Varying a nanobody against an Acinetobacter monooxygenase

The target is antibiotic biosynthesis monooxygenase from Acinetobacter.

Target sequence: MFIAIYRFKIHVGMEADFIRAWKVRTEGIYLLLGSLGSRLHKETKTDDYIGYAQWPTQEIWENTQFNLLNSDTYPDYKKAGEMMKKTIKHSETILELEVEADYLHKFPFAFI

Starting nanobody, numbered sequentially rather than by an antibody scheme: EVQLVESGGGLVQPGGSLRLSCAASGFSIDDQHFIHWVRRAPGKGEELVARLDLLNFTTYYADSVKGRFTISADISKNTAYLQMNSLRVEDTAVYYCARRRLSSGGGGSGFYFLHWGQGTLVTVSS

Every structure and binding outcome here is a computer prediction, not a measurement.

1. The binder's F57, in CDR2, rests against target R25, G81, M84 and K85, and its backbone hydrogen bonds to S91. With F57M, would the binder be predicted to hold the target more firmly? Result: No, less firmly. The variant cannot be placed reliably on the target, so its contacts are unknown. A flexible methionine may fill this site less well than a broad aromatic ring. The starting design stays.

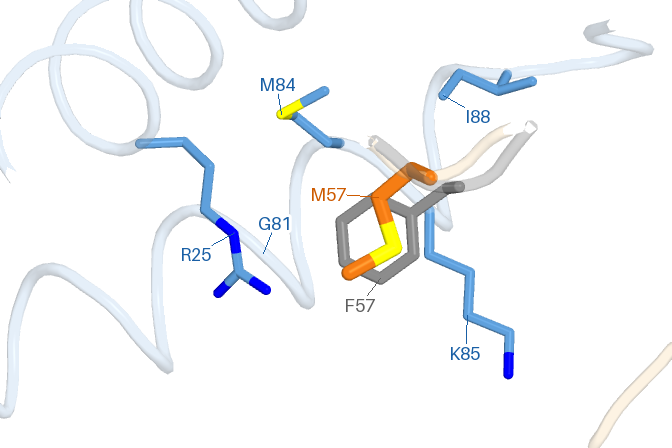
F57M beside target R25, G81, M84 and K85, with the old side chain in gray, the new one in orange and target residues in blue. Dashes in these pictures mark polar contacts in a single prediction; the discussion ignores those that don't recur across predictions.

2. Binder D30 grazes target F66 and K78, while binder T58 sits against target Y6, F8, S91 and E92 and hydrogen bonds to T93. Does the D30L and T58S variant outperform the start in predicted binding? Result: No, they perform alike. L30 leans on target K78. S58 loses target F8 and bonds to S91, which also gains backbone bonds with binder N56 and T59. Serine keeps a small hydroxyl group, which may suit this strand. Neither mutation is kept.

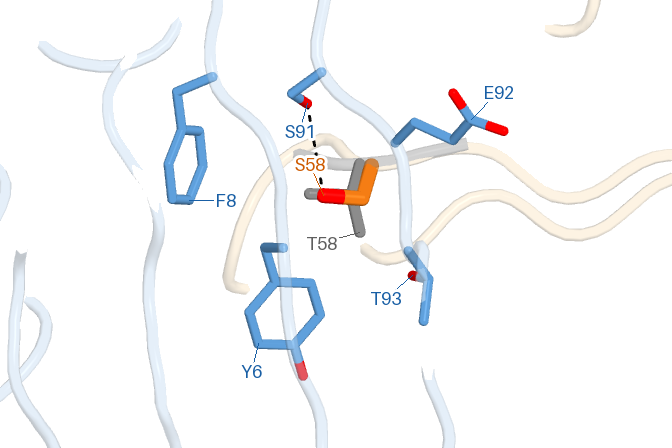
T58S among target Y6, F8, S91, E92 and T93.

3. Binder R51 forms a salt bridge with target E96, and G106, in CDR3, only brushes target E59. Is R51S with G106A likely to strengthen modelled binding? Result: No, it probably weakens it greatly. No dependable arrangement of the complex emerges. Losing the charge pair or restricting a flexible loop could contribute, but the effects cannot be separated here. Both mutations are dropped.

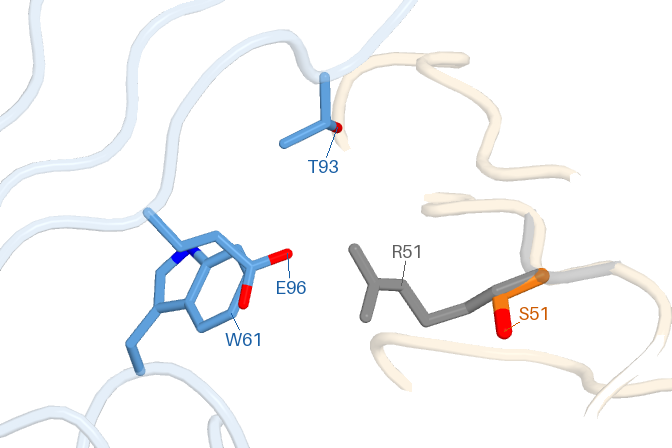
R51S laid onto the earlier design's pose, near target W61, T93 and E96.

4. In CDR3, R100 pairs with the charge of target E62 and both touches and hydrogen bonds to N63. Binder F111 has no lasting partner on the target. Would R100G with F111W give a firmer predicted hold? Result: No, a far looser one. The binder's position becomes uncertain. Removing arginine's polar contacts is the more obvious suspect, although the tryptophan could also matter. The start remains the best design so far.

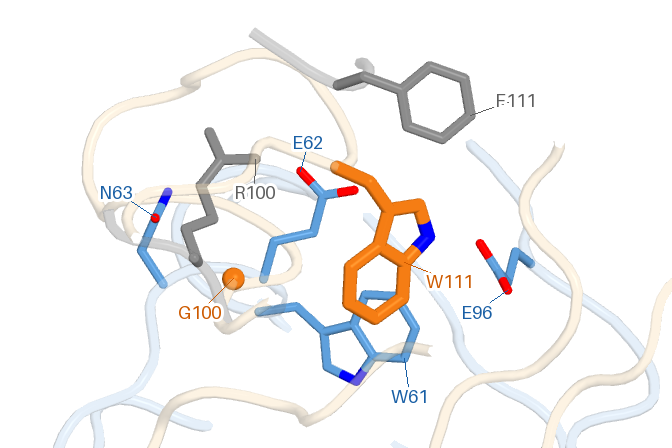
R100G and F111W laid onto the earlier design's pose, with target W61, E62, N63 and E96.

5. In CDR1, D31 skims target Q65 and F66, while binder H33 lies against target W61 and T64 and hydrogen bonds to the W61 backbone. Does the D31L and H33M variant outperform the start in computed binding? Result: No, it underperforms. The modelled complex is too uncertain to show why. Two greasy replacements may suit this partly polar patch poorly, and neither is carried forward.

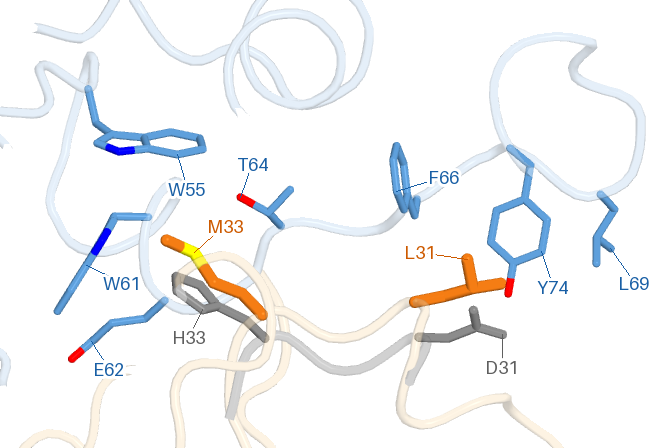
D31L and H33M near target W61, T64, F66 and Y74.

6. Binder N56 touches target Y6 and hydrogen bonds to it. Is N56M likely to strengthen predicted binding? Result: Yes, likely. Methionine gives up the hydrogen bond but reaches target Y6, F8, R25 and M84, and binder D31 settles against target F66. The pocket is largely aromatic and nonpolar, so a longer hydrophobic side chain probably fills it better than a short amide. This becomes the best design so far.

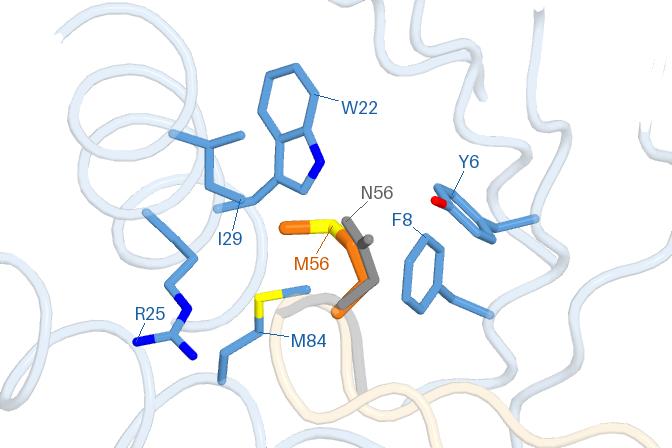
N56M among target Y6, F8, W22, R25 and M84.

7. In the N56M design, binder D30 makes a salt bridge with target K78. With D30E, would the binder be expected to hold on more firmly? Result: No, about as firmly as before. Glutamate makes the same bridge, suggesting that the flexible lysine accommodates either length of acid. Binder M56 also trades target F8 and R25 for W22. Aspartate stays.

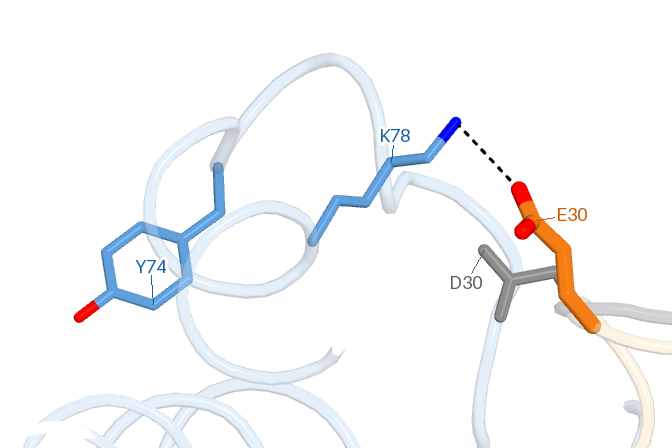
D30E beside target Y74 and K78.

8. Binder T58 fits against target Y6, F8, S91 and E92, with a hydrogen bond to T93. Does the T58H variant outperform the best design so far in predicted binding? Result: No, it underperforms. Histidine bonds to target S91 instead of T93, and binder M56 shifts from target Y6 and F8 toward W22 and I29. The larger ring may crowd a space that the two binder residues share. Threonine is retained.

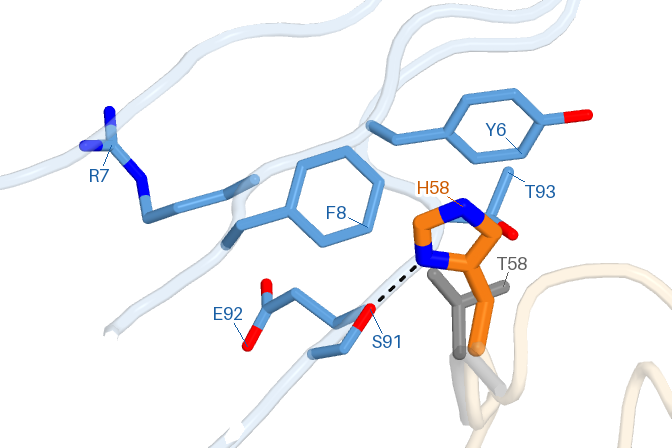
T58H with target Y6, F8, S91, E92 and T93.

9. Binder D31 now lies against target F66, shares a backbone hydrogen bond with it and also bonds to Y74. Is D31N likely to strengthen computed binding? Result: No, it is probably neutral. Asparagine exchanges those contacts for a hydrogen bond to target N70. This region may offer alternative partners to a polar side chain of similar size. The mutation is left behind.

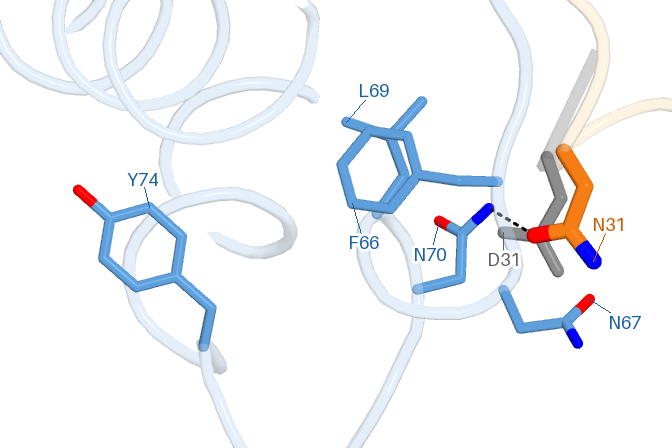
D31N near target F66, N70 and Y74.

10. Binder R51 still pairs with target E96, and binder G110 makes no consistent contact. Would R51S with G110N tighten the predicted hold? Result: No, it is about as firm as before. Neither new residue engages the target steadily, and binder M56, T58 and T59 lose contacts with target R25, F8 and S91, respectively. The contacts do not explain this tolerance. The contrast with design 3 could reflect the presence of M56 or the different accompanying mutation. Neither change is kept.

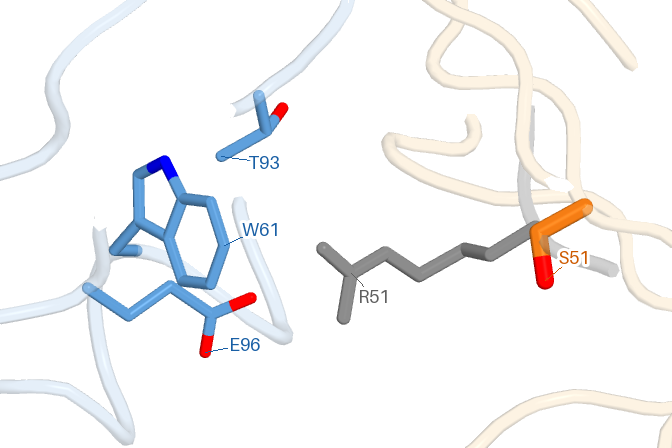
R51S beside target W61, T93 and E96.

11. Binder D30 bridges to target K78, while binder H33 rests on target W61 and bonds to its backbone. Does the D30R and H33K variant outperform the best design so far in modelled binding? Result: No, it underperforms. R30 loses the salt bridge and only grazes target F66. K33 keeps the W61 contacts and adds F66, while binder D31 loses its packing there. Extra positive charge near target K78 may be unfavorable, though neither mutation is tested alone. Both are discarded.

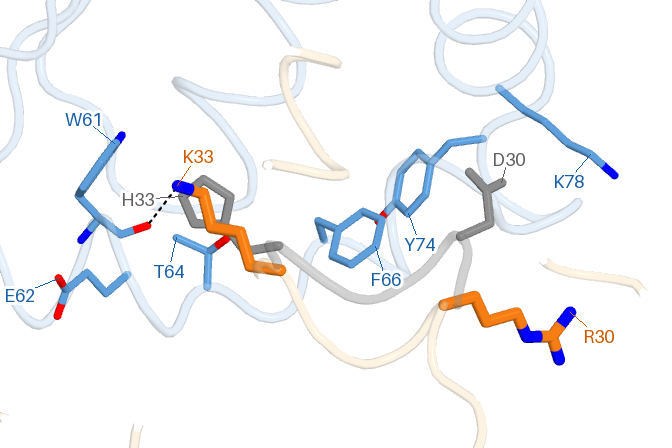
H33K and D30R with target W61, T64, F66 and K78.

12. Binder Q32 scarcely reaches target Q65, and binder F57 lies across target R25, G81, M84 and K85. Is Q32I with F57W likely to strengthen predicted binding? Result: Yes, likely. W57 keeps the packing against target K85 and the backbone bond to S91, and adds a hydrogen bond to the G81 backbone. Binder L55 also meets target I29. Tryptophan's ring NH, which phenylalanine lacks, is a plausible reason. I32 has no stable contact but could help indirectly. Both mutations join N56M in the best design so far.

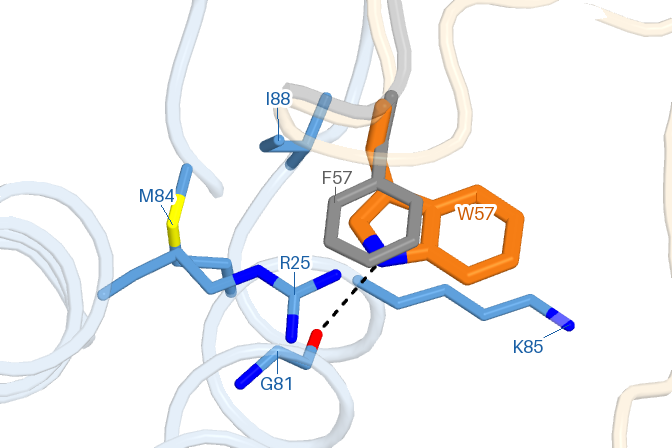
F57W among target R25, G81, M84, K85 and I88.

13. The salt bridge between binder R51 and target E96 persists in this new background. With R51N, would the binder be predicted to hold more firmly? Result: No, less firmly. Asparagine has no regular target partner, and the bridge from binder K66 to target E92 also disappears, although binder R99 gains a bond to target Q65. The arginine seems useful here, even though design 10 tolerates its loss, and it stays.

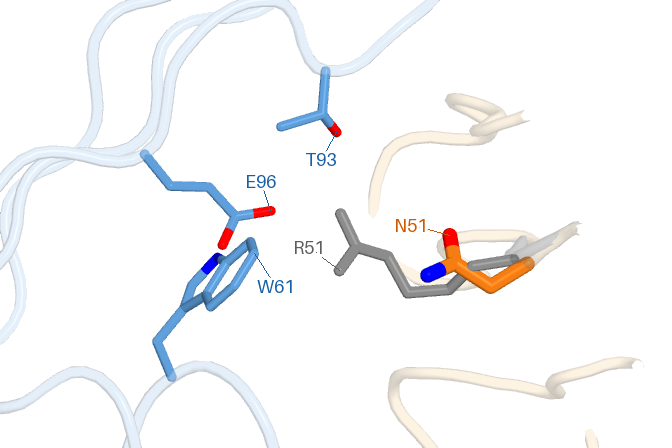
R51N near target W61, T93 and E96.

14. Binder H33 touches target W61 and bonds to its backbone, while binder M56 nestles among target Y6, W22 and M84. Does the H33K and M56F variant outperform the best design so far in predicted binding? Result: No, it underperforms by a wide margin. F56 adds target R25, T26 and I29, and K33 keeps the backbone bond while lying against target W55 and F66. More contacts evidently need not mean a better fit. The rigid ring may crowd the pocket, or lysine may suit its aromatic neighbors poorly. Neither is adopted.

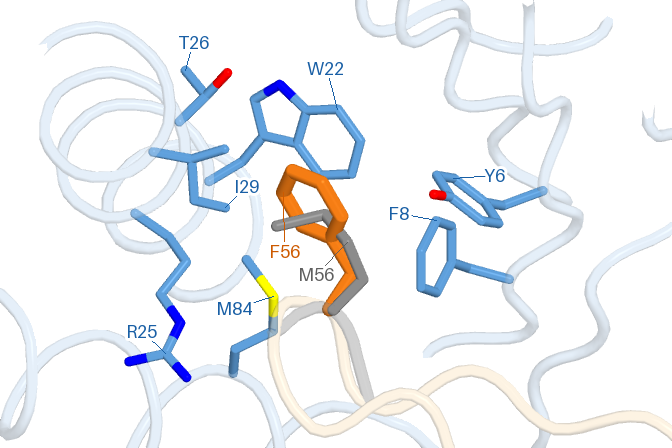
M56F among target Y6, W22, R25, T26, I29 and M84.

15. Binder H33 therefore still rests on target W61, hydrogen bonded to its backbone. Is H33G likely to strengthen modelled binding? Result: No, it is probably neutral. Glycine makes a backbone-to-backbone bond with target T64, and binder R51 gains a salt bridge with target E62. These may offset the loss of the ring. Histidine remains in place.

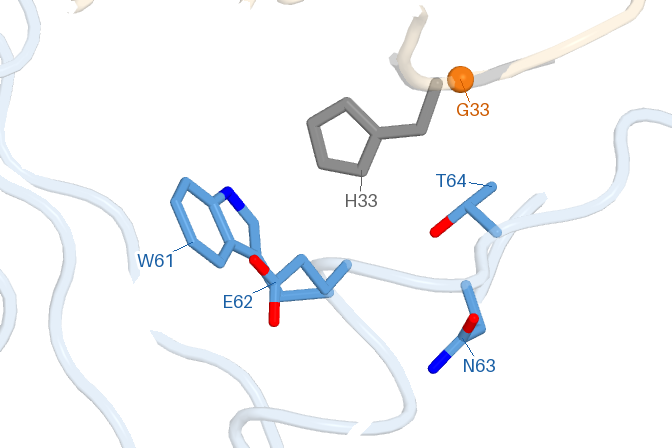
H33G beside target W61, E62, N63 and T64.

16. Binder F34 presses against target W61 and E62, while binder F111 has no persistent contact. Would F34L with F111L give a firmer predicted hold? Result: Yes, a firmer one. L34 touches only target E62, and L111 still lacks a regular partner. Binder D31 gains a backbone bond with target F66, and binder R99 bonds to target Q65. Smaller side chains may let the loops settle more closely, but neither mutation can take sole credit. Both are carried forward.

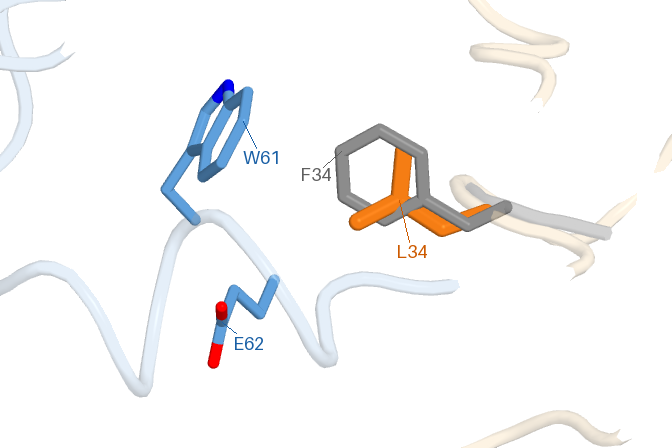
F34L next to target W61 and E62.

17. Binder R51 now leans on target W61 as well as pairing with E96, and the backbone of binder R101 bonds to target N63. Does the R51K and R101W variant outperform the best design so far in computed binding? Result: No, it underperforms. The salt bridge and backbone bond both survive, but K51 no longer lies against target W61. Arginine's flat tip may fit better there, or the bulky tryptophan may carry its own cost. Neither mutation is kept.

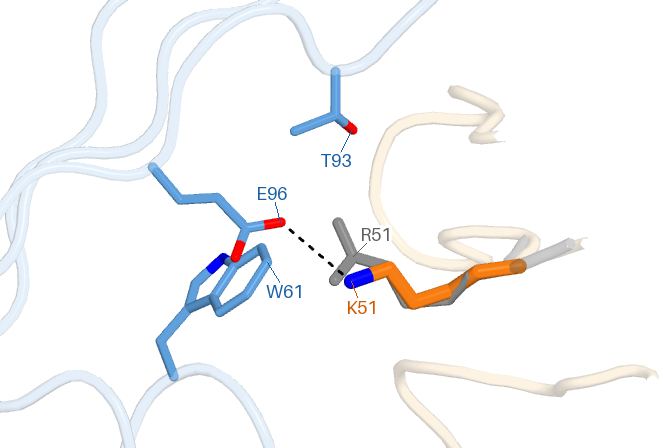
R51K with target W61, T93 and E96.

The best design overall is design 16, which carries Q32I, F34L, N56M, F57W and F111L. Its predicted binding is far better than that of the start, and its interface is modelled with confidence.

Final sequence: EVQLVESGGGLVQPGGSLRLSCAASGFSIDDIHLIHWVRRAPGKGEELVARLDLLMWTTYYADSVKGRFTISADISKNTAYLQMNSLRVEDTAVYYCARRRLSSGGGGSGLYFLHWGQGTLVTVSS

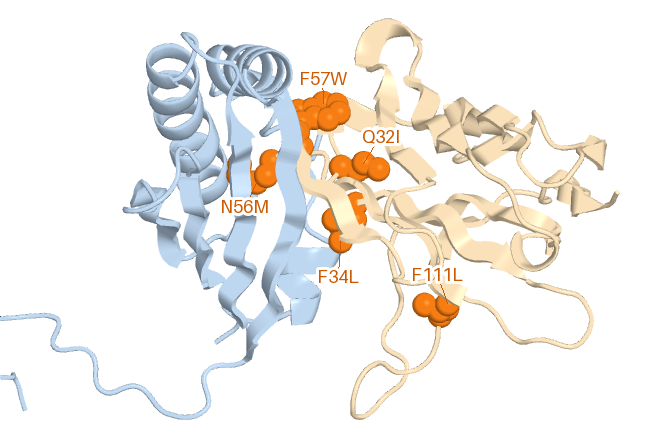
The whole final complex, with the target in pale blue, the binder in pale orange and side chains that differ from the start as orange spheres.

The predictions favor an interface built around the binder's CDR2. Position 56 does best with a flexible hydrophobic methionine among target Y6, W22, R25 and M84, the one gain traced to a single mutation. Position 57 appears to want an aromatic ring, with tryptophan also offering a hydrogen bond to target G81. Position 58 suits a small hydroxyl side chain, lying with binder T59 along the target strand from S91 to T93.

Around that core, the predictions favor keeping binder R51 opposite target E96, although its importance depends on the other mutations present, and probably binder R100 beside target N63. In CDR1, either acid at position 30 can pair with target K78, position 31 accepts asparagine and position 33 accepts glycine. Leucines at binder positions 34 and 111 are favored as a pair.

The binder mutations most clearly disfavored are F57M, T58H and R51N, each predicted to weaken binding on its own. Positive charges at positions 30 and 33, phenylalanine at 56 and glycine at 100 also deserve caution, though each appears only alongside another mutation.